The surface covered by this nanobody lay on a 4,5-dioxygenase from Alphaproteobacteria, and consisted of several strands with their neighbouring loops and helices. It offered a mixture of aromatic side chains, histidines, acidic groups and exposed backbone.

Target sequence: MDTVESSVIFGYHAHTNFDLDVRDTAVALREEIGKRFDVTLGRVWDKPVGPHLKPMFQVAFTPEQFDKVVPWLMVNHQGLSIFIHPETGDEVQDHRDNALWINEKIGIDIGGLG

Starting nanobody: QVQLVESGGGSVQAGGSLRLSCAASGYISSINRIGWFRQAPGKEREGVAALRTSDGITYYADSVKGRFTVSLDNAKNTVYLQMNSLKPEDTALYYCAAFVVLKYDDDYDKGFLYWGQGTQVTVSA

Co-folded model of the target and the binder:
């Protein structure tokens, strides 16, 4: 069985999707994540960008934060859907095949990558 | 912004050694991890070795443990991959990569993972 080592994953992205009518909830969640964890907060996009099908914000974090951030998001997502993927050097695979969804799976547009 | 330039690739006989270099420039103080990936023809890119800059802890793929060593020269802002006991299976394009952590980043297009252009390593039987 051909395998790759997870110990050399450099980081992760979590994208929190929202509809504009609950934007204030998304912004509040983003602020809570930044207060609680050692992460990089991305901009709040009020429209779909890249492969993402809804407004969203990105959070980037190191492997040391994974077991802190991800469990907290599992129980604090506020009804929002969160797309989480690693950075393995294969952008298409990371988004299409190597990802997790918290709450409802919305999907992505692979054509929006790059 | 971070820029990475690899060097030191080449051809070597099996059992030989090579040392790859990756010179980093730009916002290098924000790099959390720096290291090496490789891609052999027809294969997926895979992580080879990584160094966490905060404390110097290193990580290796099982296929290279004991043969490869990653190290950082802070004075030159250069990460090295010392490759010993090379095998034909190590033939690949080797990439330097860096993961940057900032408190806040508005630039979605640049992402947080930066790549060099790659340097070729060829190991003949």
């Amino acid at each position: 069985m051909d395998t790759v080592e997870s110990s050399v994953i450099f980081g992760y992205h979590a994208h929190t999707n929202f509809d504009l009518d609950v934007r204030d909830t998304a912004v509040a969640l983003r602020e809570e994540i930044g207060k609680r964890f050692d992460v990089t907060l991305g901009r709040v996009w009020d429209k779909p960008v890249g492969p993402h099908l809804k407004p969203m914000f990105q959070v980037a974090f190191t492997p040391e934060q994974f077991d802190k951030v991800v469990p907290w998001l599992m129980v604090n997502h506020q009804g929002l859907s969160i797309f989480i993927h690693p950075e393995t050097g294969d952008e298409v695979q990371d988004h299409r095949d190597n990802a997790l969804w918290i709450n409802e799976k919305i999907g992505i547009d692979i054509g929006g990558l790059g | 912004q971070v820029q990475l330039v690899e060097s030191g690739g080449g051809s070597v006989q099996a059992g030989g050694s090579l040392r790859l270099s990756c010179a980093a420039s730009g916002y290098i103080s924000s790099i959390n991890r720096i290291g090496w990936f490789r891609q052999a023809p027809g294969k997926e890119r895979e992580g080879v070795a990584a160094l966490r800059t905060s404390d110097g802890i290193t990580y290796y793929a099982d296929s290279v443990k004991g043969r490869f060593t990653v190290s950082l020269d802070n004075a030159k802002n250069t990460v090295y991959l010392q490759m010993n006991s090379l095998k034909p299976e190590d033939t690949a394009l080797y990439y330097c990569a860096a993961f940057v952590v900032l408190k806040y980043d508005d630039d979605y297009d640049k992402g947080f993972l930066y790549w060099g252009q790659g340097t070729q390593v060829t190991v003949s039987a």

Residues are numbered sequentially along each chain, without an antibody numbering scheme. All structures and changes in binding described here came from computation, not from measurement. Each candidate was made from the best design up to that point, called the parent, and compared with it.

The first candidate carried D105S in the binder's CDR3, where the aspartate's backbone had been hydrogen-bonded to that of target L41. The edit was predicted to enhance affinity, and the candidate became the parent. Serine kept that pairing and extended it to target R43. Since these were main-chain bonds, removing the aspartate may simply have let the loop lie better along the target strand.

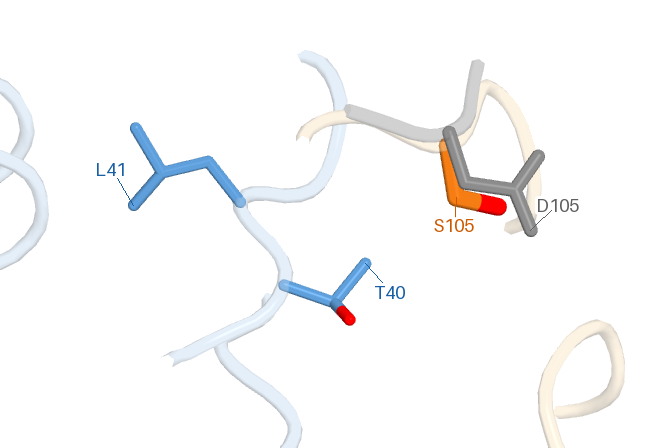
D105S near target T40 and L41, with the old side chain in gray, the new one in orange and target residues in blue. Only one of the repeated predictions is pictured each time, with dashes for its possible hydrogen bonds; some don't hold up in repeat predictions, and the text doesn't count them.

Y104Q replaced the adjacent CDR3 tyrosine, which rested against target L41. Carrying it, the binder was expected to attach less firmly. Glutamine only grazed target R30, T40 and L41, and binder K103 lost its hydrogen bond to the backbone of target G34. A flexible amide probably covered the leucine less well than a broad ring.

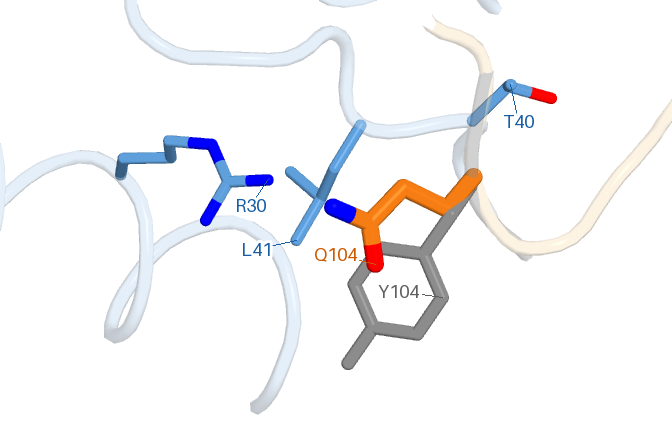
Y104Q with target R30, T40 and L41.

R52K/A98Q/D107T altered a CDR2 arginine that formed a salt bridge with target E64, along with two CDR3 residues: A98, lightly touching target F10, and D107, at the fringe of target W45 and Q58. The combination greatly impaired predicted binding. No reliable placement of the binder emerged, so the damage could not be traced to any one edit.

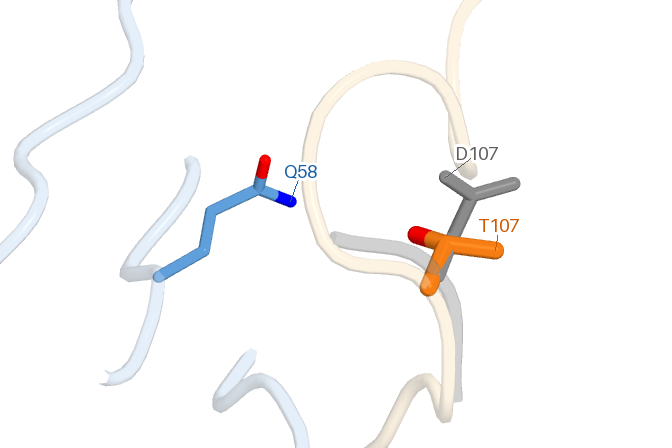
D107T beside target Q58.

I57T changed a CDR2 residue that had no lasting contact with the target. With it, the modelled complex seemed about as tightly bound, and the parent was kept. Threonine also stayed clear of the target, which probably explained the indifference, although the bond from binder K103 to target G34 disappeared.

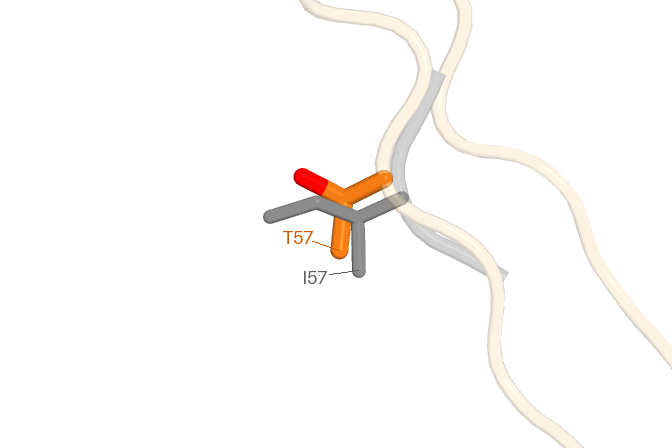
I57T, with no target residue near enough to be drawn.

F112Y added a hydroxyl to a CDR3 ring lying against target H13, T40, Q58 and A60. It was predicted to preserve affinity and was not adopted. Tyrosine kept those contacts and hydrogen-bonded to Q58. The new bond may have done little more than repay the cost of taking water away from the hydroxyl.

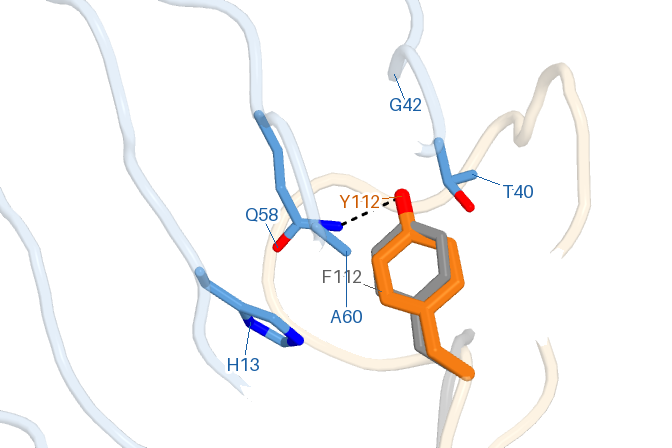
F112Y among target H13, T40, G42, Q58 and A60.

N32H/D109N/F112S changed the same ring and two other residues. In CDR1, N32 touched target T62; in CDR3, D109 hydrogen-bonded to target H15 and H95 but sat near the like charge of target E91. Carrying all three edits, the binder was expected to attach more firmly, and this candidate became the parent.

H32 still met T62, while S112 merely brushed T40 and A60. N109 hydrogen-bonded to target E91 and H95, and through its backbone to target H13 and Q58. Binder F99 gained contact with target A60, V101 with target V39, and the backbone of Y108 with target H52. Removing the bulky ring may have let CDR3 settle closer, but no edit could be credited alone.

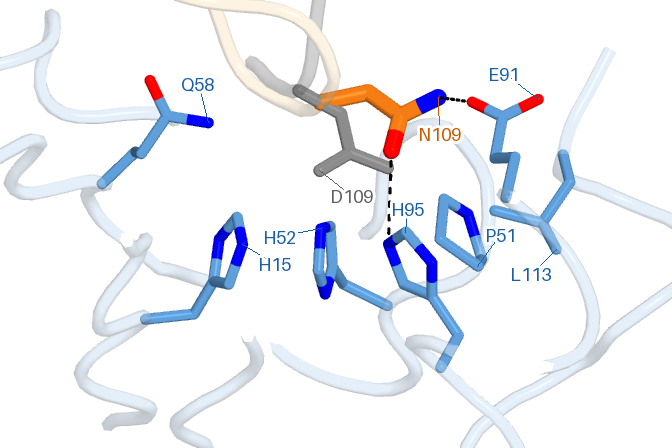
D109N with target H15, P51, H52, Q58, E91, H95 and L113.

Y108L replaced a CDR3 tyrosine that lay over target W45, V49 and G50 and bonded through its backbone to target H52. The edit weakened binding in the prediction. Leucine touched target V49 and M56 instead, and binder N109 lost its backbone bonds to target H13 and Q58. Hydrophobicity alone apparently could not reproduce the tyrosine's fit.

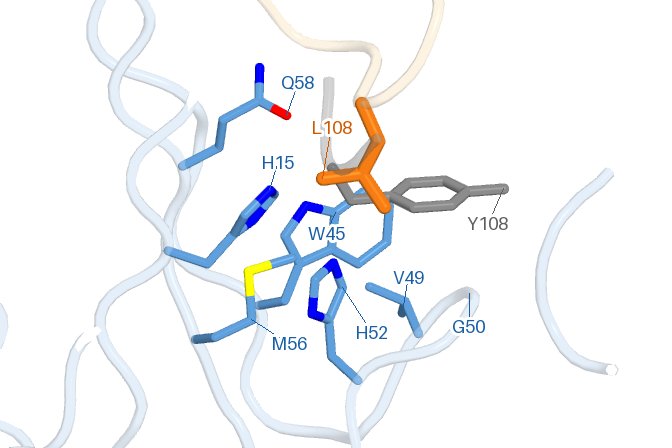
Y108L with target H15, W45, V49, G50, H52, M56 and Q58.

Y108Q put a polar side chain on that same patch. With it, the computed complex seemed more loosely bound. Glutamine retained only the contact with target W45, and binder S105 lost its pairing with target R43. Both replacements thus disturbed other parts of CDR3, suggesting that the tyrosine helped to position the loop.

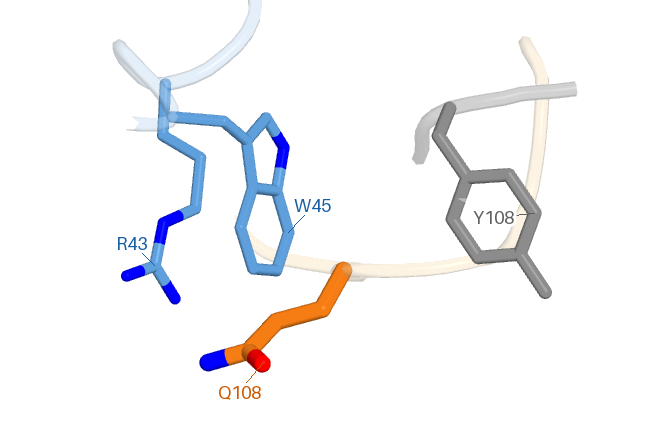
Y108Q near target R43 and W45, with the old binder laid onto the new pose.

R52L/Y104H/G111A changed the binder's salt-bridge partner for target E64, its ring on target L41, and a CDR3 glycine whose backbone bonded to target H13. The set was predicted to reduce affinity sharply, and the complex could not be modelled with confidence. Leucine could not form a salt bridge, and alanine might have strained the loop, but the individual effects remained unknown.

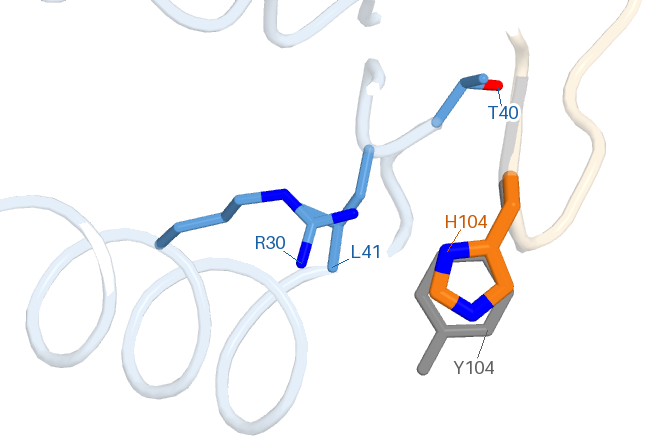
Y104H with target R30, T40 and L41.

V101F enlarged a CDR3 side chain that touched target D38 and V39. Carrying it, the binder was expected to attach far less firmly. Phenylalanine met the same residues, but binder F99 left target A60, and framework F37 and E44 lost their contacts with target G89 and D90. Despite some new contacts elsewhere, the larger ring may have tilted the binder out of its better seating.

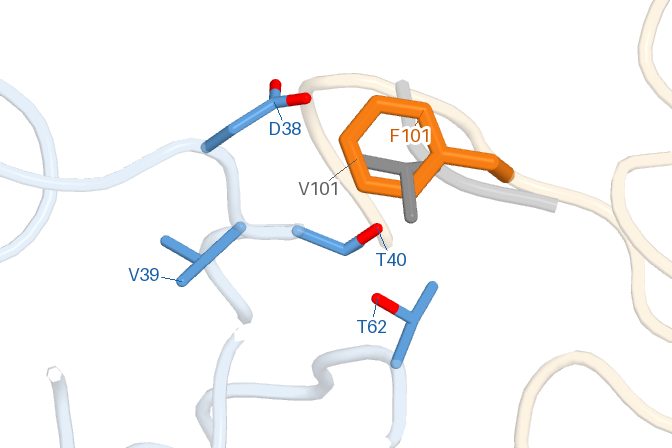
V101F with target D38, V39, T40 and T62.

H32L exchanged the CDR1 histidine beside target T62 for an aliphatic residue. The predicted cost to binding was large. Leucine still touched T62, so the local contact did not explain the result. CDR3 gained some contacts while framework F37, E44 and R45 lost theirs with target G89 and D90, hinting at a shift of the whole binder.

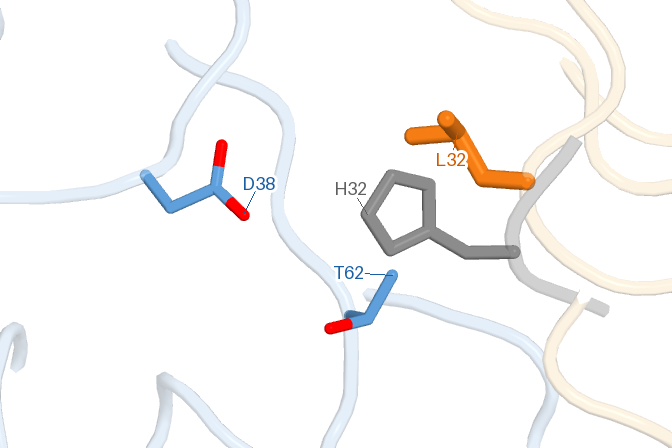
H32L beside target D38 and T62.

L113F replaced a CDR3 leucine that contacted both target F10 and E87. With this edit, the modelled complex seemed more loosely bound. The ring kept only F10, and the bonds from binder Y108 to target H52 and from binder N109 to target H95 were lost. Leucine probably fitted this space without displacing the preceding stretch of loop.

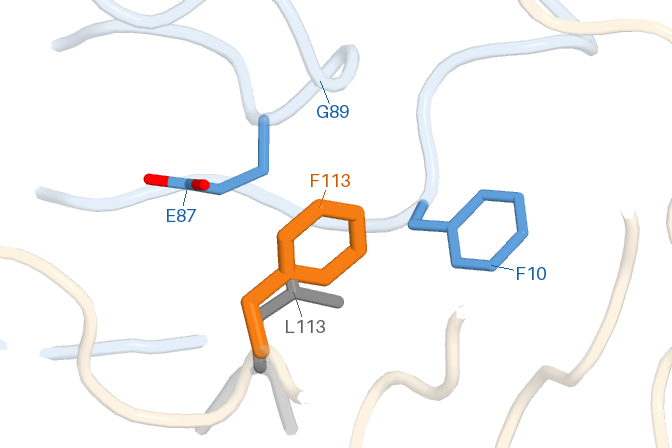
Binder L113F with target F10, E87 and G89.

A97G/F99M/S105R changed three CDR3 residues. A97 skimmed target F10, F99 lay against target F10, G11, A60, F61 and T62, and S105 paired with the backbone of target L41 and R43. Together the edits were predicted to reduce affinity. Glycine remained marginal, methionine kept all but A60, and arginine preserved the backbone pairing, while binder V101 lost target V39. A flexible chain may have filled the ring's site less well, though the edits were not separated.

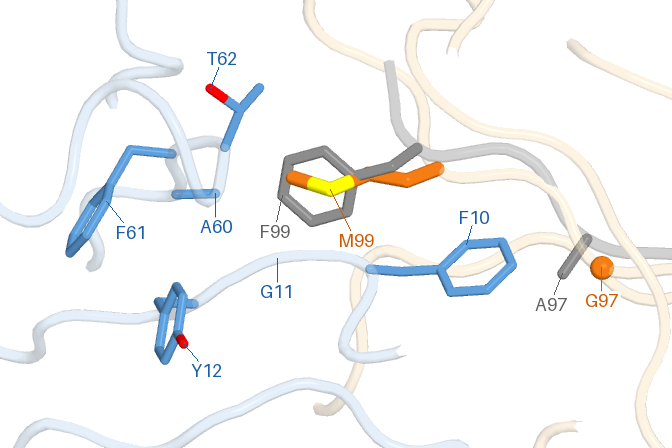
F99M and A97G with target F10, G11, Y12, A60, F61 and T62.

R52T/Y108R/S112V altered the arginine paired with target E64, the tyrosine over target W45, V49 and G50, and the serine at the edge of target T40 and A60. Carrying these edits, the binder was expected to attach much less firmly, and no trustworthy arrangement was found. Every candidate lacking binder R52 had ended this way, suggesting that it mattered, but each had also carried other edits.

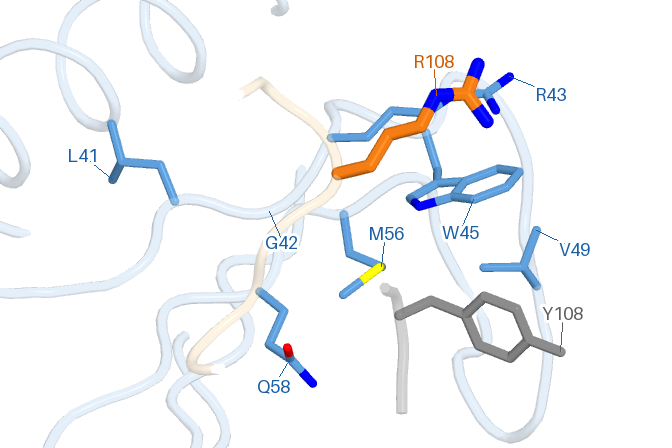
Y108R laid onto the earlier design's pose, near target L41, G42, R43, W45, V49, M56 and Q58.

Y104V put a short, branched side chain in place of the ring on target L41. It severely impaired predicted binding. Valine made only glancing contact with target R30 and L41, and the backbone bonds from binder Y108 and N109 to target H52, H13 and Q58 were lost. Although hydrophobic, it was probably too short to cover the leucine and steady the loop.

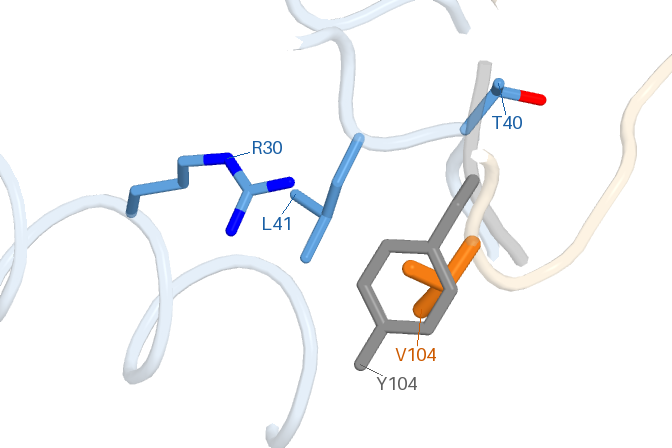
Y104V with target R30, T40 and L41.

D107L replaced a CDR3 aspartate that only lightly touched target G42, R43, W45 and Q58. With it, the computed complex seemed more loosely bound. Leucine was just as peripheral, but the loop's contacts rearranged: binder K110 and G111 gained backbone bonds, while K103 lost its bond to target G34 and N109 its bond to target H13. The aspartate may have mattered chiefly for loop shape.

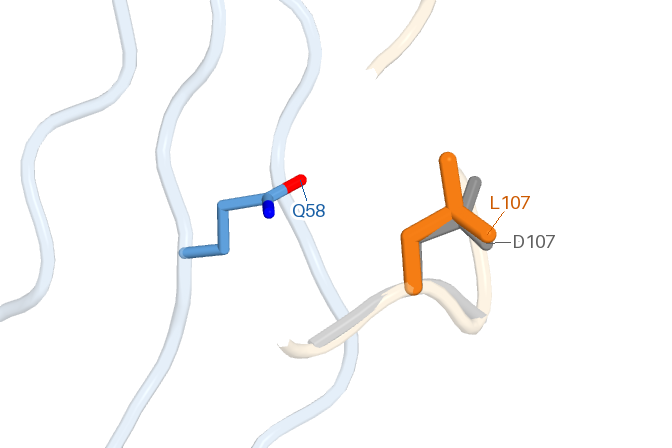
D107L beside target Q58.

N109D restored the original CDR3 aspartate. The asparagine had hydrogen-bonded to target E91 and H95, and through its backbone to target H13 and Q58. The edit was predicted to enhance affinity, and the candidate became the parent.

Aspartate kept the backbone bonds, hydrogen-bonded to target H52 and H95, and nestled against target P51 and H95. The backbone of binder Y108 also gained a bond to target H15. A carboxylate apparently suited this histidine-rich site well enough to outweigh repulsion from E91. The earlier gain from N32H/D109N/F112S therefore probably came from one or both of the other edits.

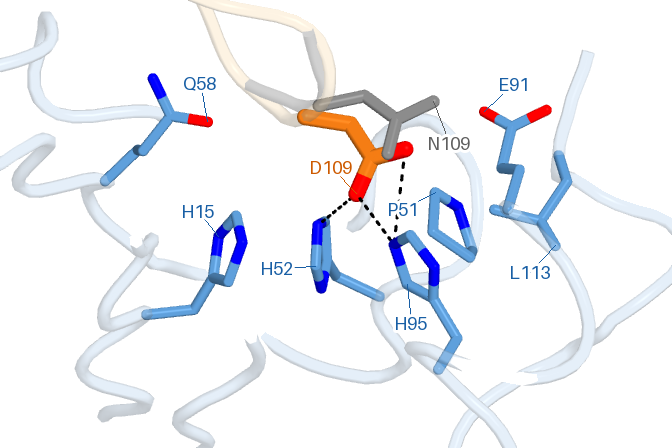
N109D with target H15, P51, H52, Q58, E91, H95 and L113.

Y108F removed only the hydroxyl from the tyrosine that covered target W45, V49 and G50 and bonded through its backbone to target H15 and H52. Carrying it, the binder was expected to attach less firmly. Phenylalanine kept everything except the bond to H15. The hydroxyl had no evident partner of its own, so the contacts explained little, though it may have helped to orient the residue.

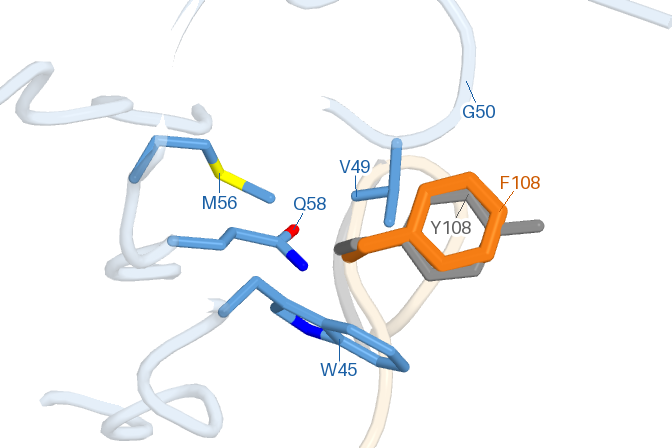
Y108F with target W45, V49, G50, M56 and Q58.

Y104R placed a long, charged side chain where tyrosine rested on target L41. The edit impaired predicted binding. Arginine formed a salt bridge with target E31, but approached the positive charge of target R30 and gave up the contact with L41. As with glutamine and valine, losing the ring's cover over that leucine was the likely cost.

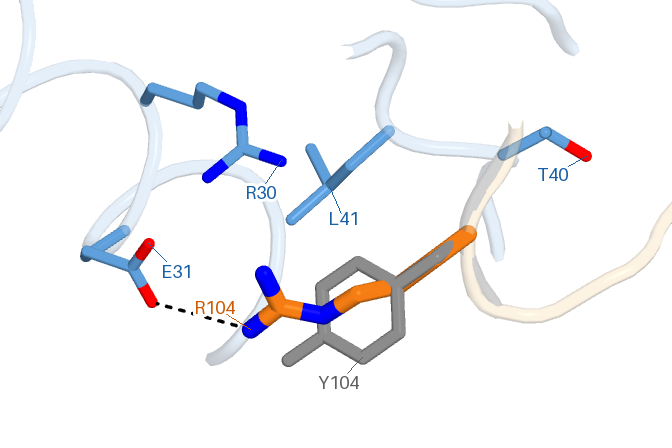
Y104R with target R30, E31, T40 and L41.

The best design overall was the parent obtained by N109D, which differed from the start by N32H/D105S/F112S. It was predicted to bind far better than the starting nanobody, and its interface was modelled with confidence.

Final nanobody: QVQLVESGGGSVQAGGSLRLSCAASGYISSIHRIGWFRQAPGKEREGVAALRTSDGITYYADSVKGRFTVSLDNAKNTVYLQMNSLKPEDTALYYCAAFVVLKYSDDYDKGSLYWGQGTQVTVSA

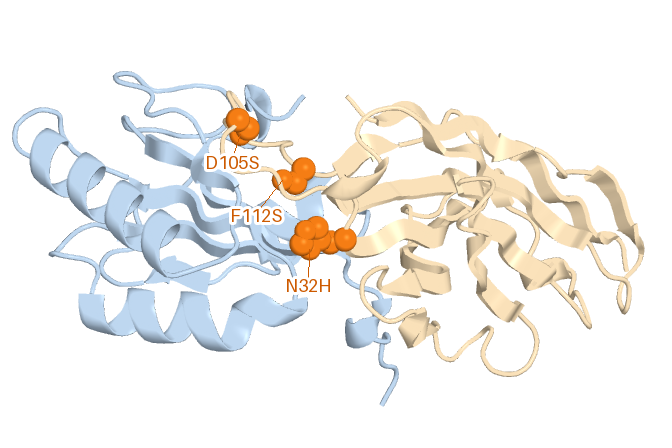
The whole final complex, with the target in pale blue, the binder in pale orange and the side chains that differ from the start as orange spheres.

Taken together, the predictions favored a binder whose CDR3 backbone ran along target T40, L41 and R43, with serine rather than aspartate at position 105. They favored tyrosine at binder 104 over target L41, tyrosine at 108 over target W45, V49 and G50, and aspartate at 109 among the target's histidines. Target F10 was surrounded by binder R33, F37, A50, F99 and L113, while binder R33 and R52 formed salt bridges with target E64, although of these only L113 was tested alone. Histidine at binder 32 and a small serine at 112 were favored as a pair.

The predictions argued against added bulk at binder 101 or 113, leucine at 32 or 107, and every tested substitute for either tyrosine, and they gave reason for caution in replacing R52. On this surface, a new hydrogen bond or salt bridge seemed to count for less than side chains that kept CDR3 closely seated.